The starting design is a 90-residue helical minibinder against a DUF1684 domain-containing protein from Flavobacteriaceae. All structures and binding outcomes here come from computation, and none has been measured.

Target: MKMSYFLLLIFSVLSVSCDSGKKYHDGTPEEKAFKSHRERIESFQDKLNKEFNDSKLTPLLPEDFKNFKQLDFFPIDTSYALMAYFERTPNEKPFMMPTTTDRVVLEVQYGILHFTIDENKYSLAVYQNQELVKQEEYKDYLFLPFMDDTNGEETYGGGRYLDMRIPEKDSVLLDFNTAYNPYCVYNPKFSCPLVPERNYIPVRIPVGIKDFKTKD

Starting design: SEEERERRKQFRRLWRELMFTLYKVQEEKYKIKQAGQYGRPMRLAERALRVAAELQRALEKGSIEPDALRENERLLRRAQELLEEIRREQ

Computed backbone of the complex, before any changes:
């Protein structure tokens, strides 16, 4: 799949989510096959950079766009592309997930991902947006907000996001190299879901996007 | 320095406490309360204000960058707004 065709698809998804302050990415199996993990992540990062450099798509404030060159990422590290066990949680009830504004989002905890980093076990809940699920395009979309020990140091203090789809198997790829920032990092007009306390993991995840810096 | 590193660790802990406390305030606002029991969301909002004030004082002592100071000021105002909203609902 070539960049121009894929960018058009991504743009449509981003435009739909602008009012929510949430950005949805789709890593579908219909994407171009990549030679390696590094190439896949580099393509993801290149797409983000092109979006931020496009005056029609960028979430940046005008002053920041004028000076913007590229996003700041950690070095790619395959040891943070993990196979996780997906535990379904069908008995959870919908709840109002708070955002950075007065808006709340109706979510349900759809499942829990279980994984290991350096022999230590961690878990993260994934959430299904109860309005997006009504749209065919998002019927299998899952949202993963998380915090780790890099927040407030190398990464945004309010945490980062991952996107995924409902897995077909009990094992799913959890790739922290694709962690991205809530758009409210770039413009406070965006309304961004807050990370639930249960999705803080007391470990450093030094991959994915770094905090946005606007000062010299 | 070791002292600066320790201060940054304490800042991060307080920051996380503030974020999770603000989450709980909004969550409790939207839940149906048992009759006459508004105390939990009020106490949570008051805790959020105390943590935000502690962060503000730490930032003003020059240990943290100016961008962090502006962001904490926004969160402090948000905590105050939530507390006022809860008081009006009583």

Helix 1 makes most of the interface. Its F20 and Y23 cover a largely hydrophobic target surface around P98, M147, L194, V195, P196 and Y200, while its R12 and K24 form salt bridges with the target's E153 and E197. On helix 3, R78 pairs with the target's D102. Each trial alters the parent, the best design so far.

## Trial 1

This trial models Y23F/Y30H/E85R, which appears to leave binding about the same. F23 keeps the tyrosine's contacts with the target's P98 and L194–P196, suggesting that the hydroxyl is dispensable, and H30 still meets the target's V104. R85 turns a like-charge encounter with the target's D102 into a salt bridge, without net benefit. The parent stays.

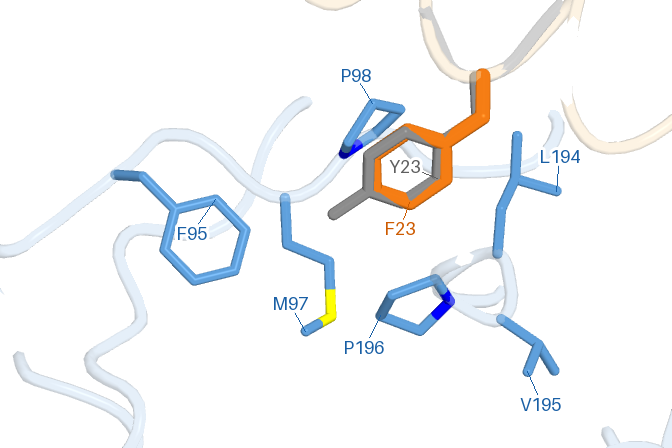
Y23F near the target's P98 and L194–P196, with the old side chain gray, the new one orange and target residues blue. Only one of the repeated predictions is pictured each time, with dashes for its possible hydrogen bonds; only those that persist from model to model count as bonds in the text.

## Trial 2

When R12F/W15L/F20M/E71D enters the parent, predicted binding declines sharply, and no reliable pose emerges. Helix 1 gives up the R12 charge that pairs with the target's E153, the W15 ring against its G157 and the F20 ring against its M147, P196 and Y200. E71, on helix 3, only grazes the target in the parent, so the helix 1 changes are likelier causes. None is kept.

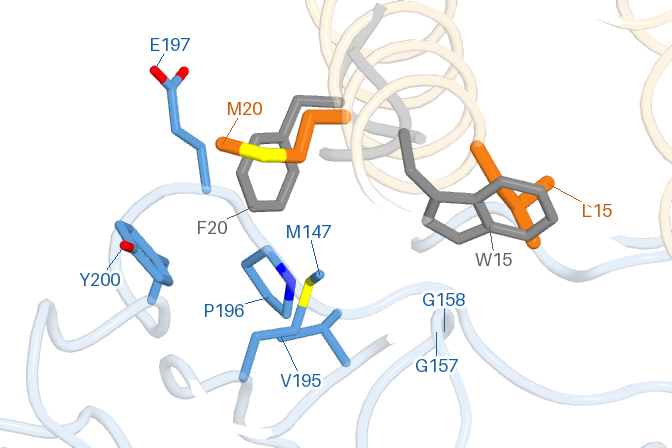
F20M and W15L near the target's M147, G157, P196 and Y200.

## Trial 3

Consider M19F/E27A/Y30F/E65S. It helps predicted binding. On helix 1, M19 only brushes the target's G158 and L194, whereas F19 rests against both and reaches M147. F30 adds the target's M96 to the V104 contact. Neither A27 nor the loop residue S65 makes lasting contact, and the binder's R70 gains a salt bridge with the target's D216.

Fuller hydrophobic packing plausibly explains the gain, though no change is isolated. This design becomes the parent.

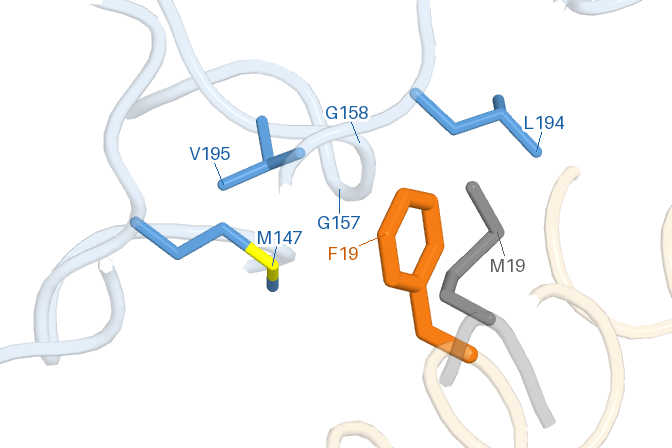
M19F near the target's M147, G158 and L194.

## Trial 4

F20N/Y23F/F30H produces weaker predicted binding. N20 retains only the target's E197, leaving M147, P196 and Y200, and H30 keeps M96 but loses V104. F23 preserves the tyrosine's contacts. The binder's F19 also slips off M147, while helix 3 picks up some packing. The more polar side chains at 20 and 30 may suit these hydrophobic surfaces less well. The parent is retained.

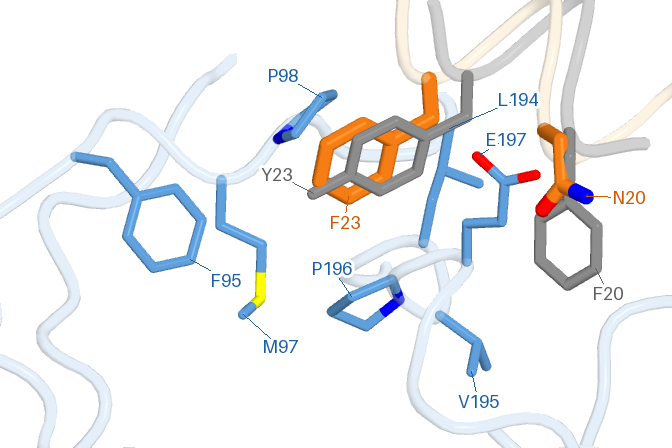
Y23F and F20N near the target's P98 and L194–E197.

## Trial 5

Modeled next is R16G/Q26D/E71F/R74K, which appears to impair binding severely and leaves the pose uncertain. In the parent, R16 pairs with the target's D149 and hydrogen-bonds to its Y200, while Q26 bonds to its T99 backbone. Glycine removes the arginine's side chain and tends to destabilize helices, and aspartate is shorter than glutamine and negatively charged. These seem likelier causes than the changes at 71 and 74, which only skim the target's Y156. The variant is dropped.

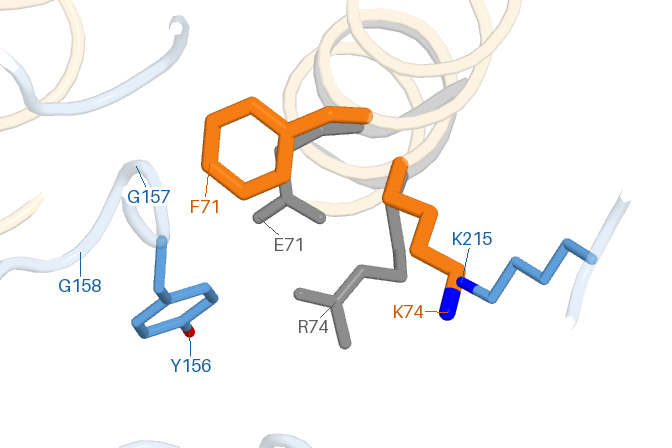
E71F and R74K laid onto the parent's pose, near the target's Y156–G158.

## Trial 6

With F20R/Y23G/R70K in the parent, expected binding falls steeply, and the binder has no dependable placement. Glycine removes the ring lying on the target's P98 and L194–P196, and arginine brings charge to the neighboring hydrophobic surface. Both probably cost more than the conservative swap at 70 on helix 3. The parent stands.

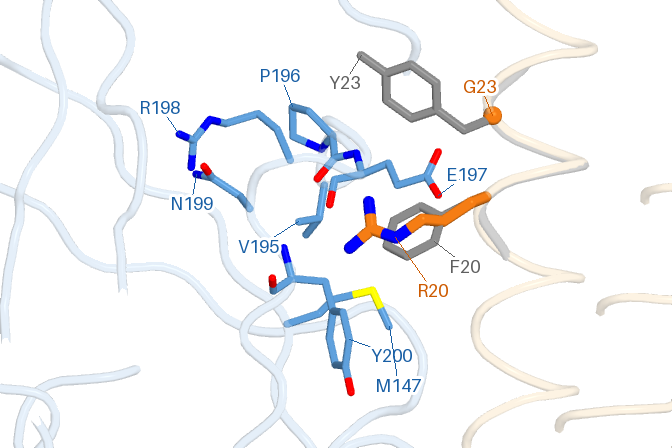
Y23G and F20R laid onto the parent's pose, near the target's M147, V195, P196 and Y200.

## Trial 7

Take F20A/Y23H/Q26R. It badly hurts predicted binding, with no trustworthy pose. Alanine offers little to the target's P196 and Y200, histidine is smaller and more polar than tyrosine, and arginine replaces the amide bonded to the target's T99. Thinner packing at the center is a plausible cause, and the changes are discarded.

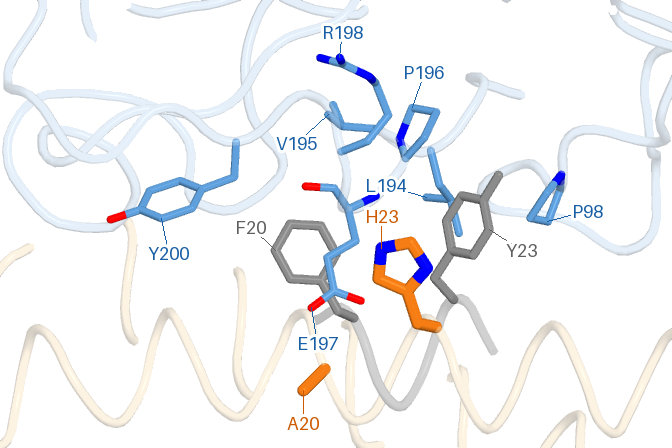
Y23H and F20A laid onto the parent's pose, near the target's P98, L194–P196 and Y200.

## Trial 8

R12E/Y23E/K29A yields much weaker predicted binding and no settled pose. The parent's R12 and K29 pair with the target's E153 and D102. The first charge is now reversed and the second removed, while E23 puts a carboxylate where a ring meets hydrophobic residues. Any of these could contribute, and none carries forward.

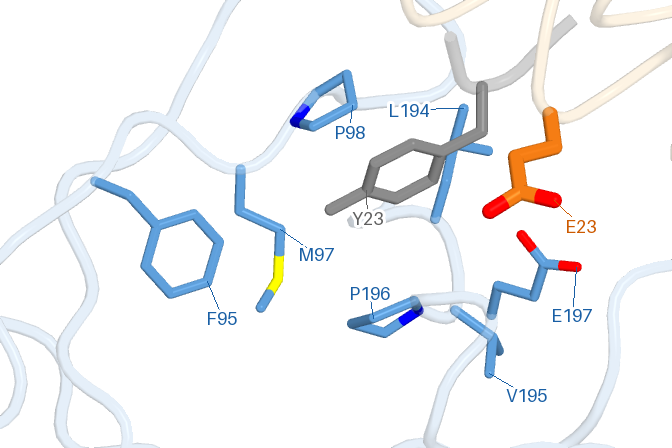
Y23E laid onto the parent's pose, near the target's P98 and L194–P196.

## Trial 9

The model here is R8E/K24R/Q26E/K29E, which appears to weaken binding greatly and gives no convincing pose. In the parent, R8 lies against the target's E153 and K29 pairs with its D102, so glutamates at these positions probably meet repulsion. E26 also loses the amide that can donate a hydrogen bond to the target's backbone, while R24 conserves the charge facing its E197. The parent remains.

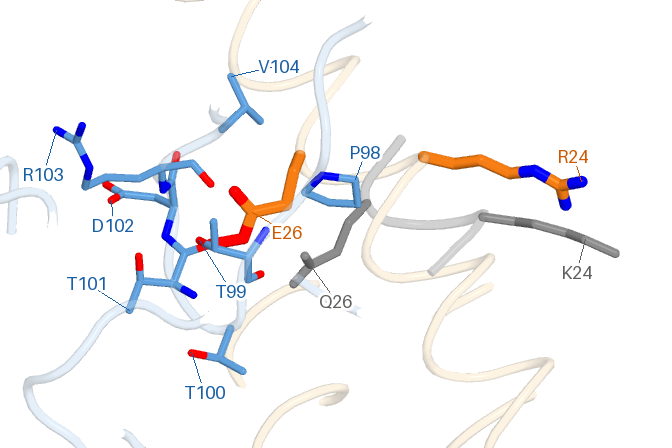
Q26E and K24R, with the target's P98–V104 drawn.

## Trial 10

Once F19V/F20M/Y23H is introduced, computed binding drops heavily, and the pose is unresolved. The parent's rings at these helix 1 positions together cover the target's M147, G158 and L194–P196. Valine is shorter and less suited to a helix, methionine more flexible and histidine more polar, so the combination probably fits this surface poorly. It is set aside.

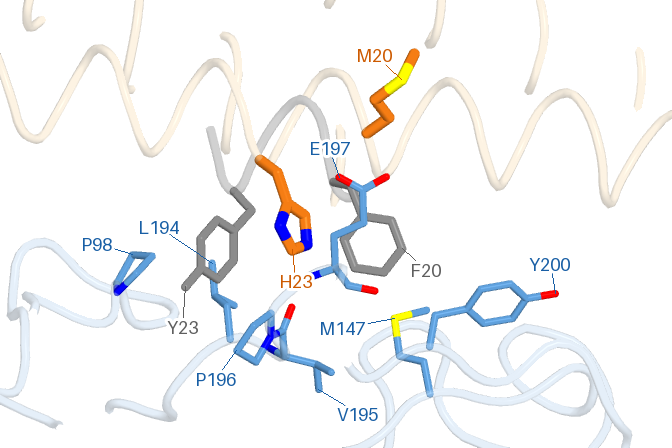
Y23H and F20M laid onto the parent's pose, near the target's P98, M147 and L194–P196.

## Trial 11

Now consider F20N/Q26R/R70K. It hurts predicted binding. N20 again touches only the target's E197. R26 hydrogen-bonds to the target's T99 and T100 backbone and lies against T100 and T101, but the pose shifts, and the salt bridges from binder positions 70 and 78 disappear. The new contacts apparently do not offset the losses, so the parent stays.

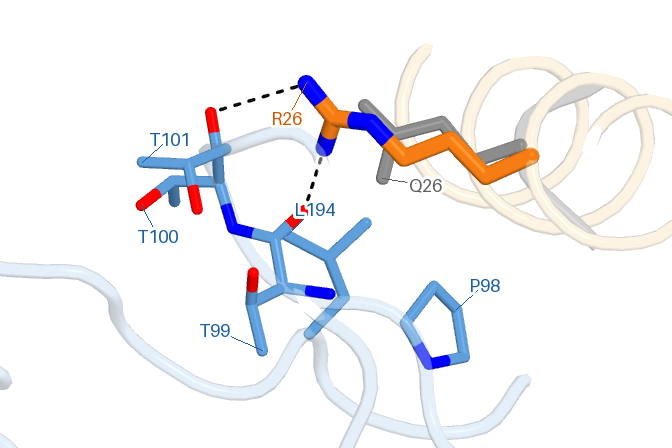
Q26R near the target's P98–T101.

## Trial 12

The result of F20N/Y23M/R70E/R74W is far weaker predicted binding, without a credible pose. Both central rings on helix 1 go. On helix 3, E70 reverses the charge paired with the target's D216, and W74 adds bulk near its Y156. Earlier N20 variants hold a pose with tyrosine or phenylalanine at 23, hinting that this ring matters, though the helix 3 changes may contribute. Nothing is kept.

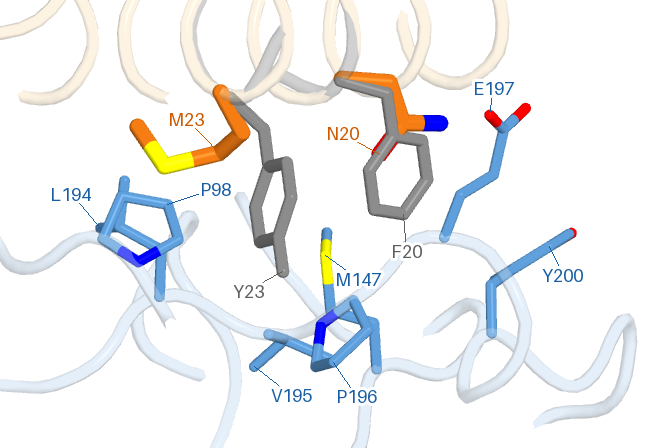
Y23M and F20N laid onto the parent's pose, near the target's P98, M147 and L194–P196.

## Trial 13

This trial models F20L/Q56F/D67E, which appears to enhance binding greatly. On helix 2, F56 rests against the target's Y156, where glutamine makes no lasting contact. The pose shifts, and the binder's F19 trades M147 for Y156, its R16 trades D149 for M147, and its L22 reaches L194. E67 has no stable partner.

Like N20, L20 keeps only the target's E197, so the broad footprint of F20 is not essential, and contacts at 20 do not explain the gain. Aromatic packing around Y156 may, but the changes are not tested separately. This design becomes the parent.

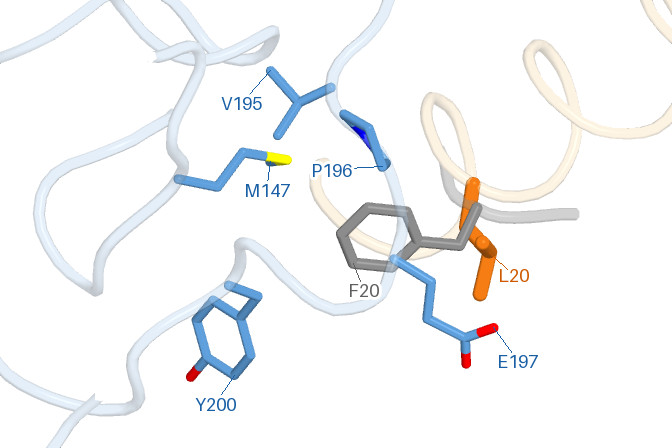
F20L near the target's M147, P196, E197 and Y200.

## Trial 14

When R16Q/F19L/Y23N/K24R is introduced, predicted binding declines steeply, and no clear pose is found. Glutamine shortens the side chain that reaches the target's M147 and Y200, leucine replaces the ring beside its Y156, and asparagine is small and polar for the patch around its P98. These probably matter more than the change at 24, which now only grazes E197. The parent is unchanged.

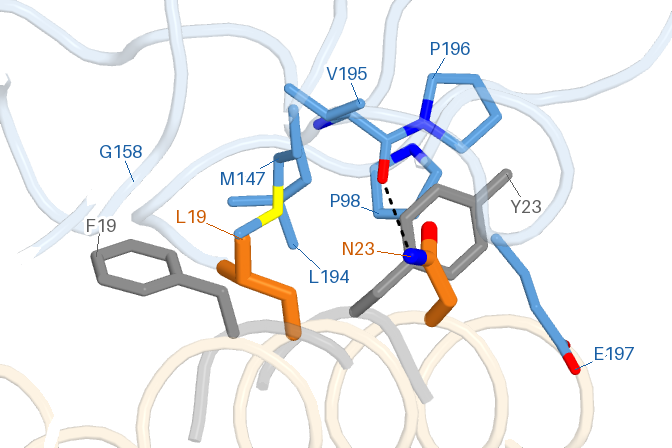
Y23N and F19L near the target's P98, G158 and L194–P196.

## Trial 15

Turn to Q26R/F30Y/P41A. It strongly hurts predicted binding, leaving the pose in doubt. The parent's Q26 bonds to the target's T99 and T101 backbone, F30 lies on its M96 and V104, and P41 on helix 2 makes no lasting contact. Arginine may fit that loop less well, or losing proline may alter the binder's shape. Both R26 and Y30 appear in earlier bound poses, however, so contacts alone do not explain the size of the loss. The changes are dropped.

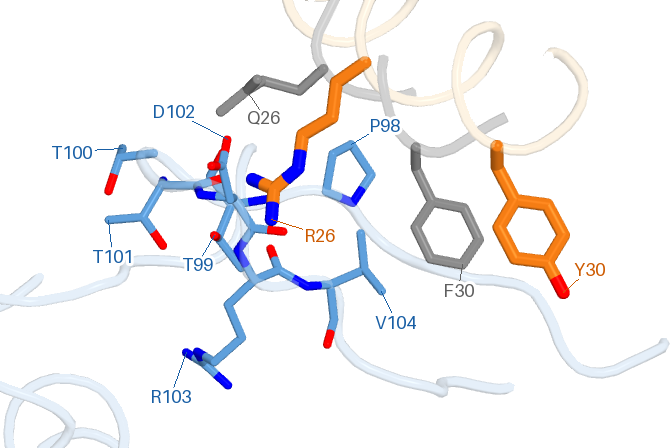
Q26R and F30Y laid onto the parent's pose, near the target's P98–V104.

## Final design

The best design comes from trial 13 and carries M19F/F20L/E27A/Y30F/Q56F/E65S/D67E. Its interface is confidently modeled, and its predicted binding is far better than the starting design's.

Final design: SEEERERRKQFRRLWRELFLTLYKVQAEKFKIKQAGQYGRPMRLAERALRVAAELFRALEKGSISPEALRENERLLRRAQELLEEIRREQ

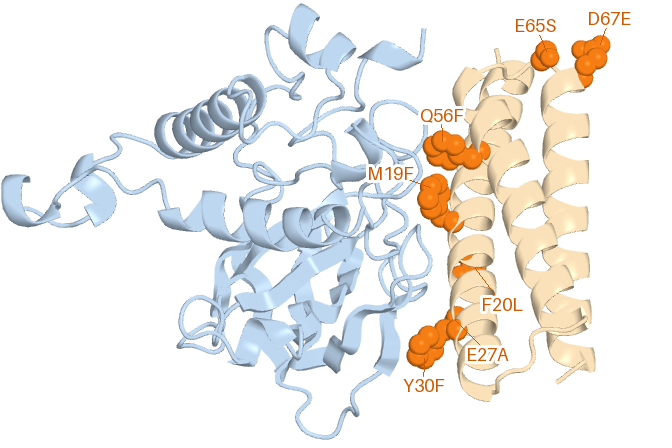
The whole final complex, with the target pale blue, the binder pale orange and side chains that differ from the start as orange spheres.

## What the target wants

The predictions favor a hydrophobic face on helix 1, with tyrosine or phenylalanine at 23 over the target's P98 and L194–P196. The best design surrounds it with W15, F19, L20, L22 and F30, and adds F56 from helix 2 to join F19 against the target's Y156.

At the edges, they favor positive binder residues at 12 and 29 facing the target's E153 and D102, arginine at 16 against its M147 and Y200, and glutamine at 26 bonding to its loop backbone.

They disfavor giving up the six-membered ring at 23, placing small or polar residues at 20, and setting acidic side chains opposite the target's acidic loops. Every trial combines several changes, so these single-position preferences remain inferences.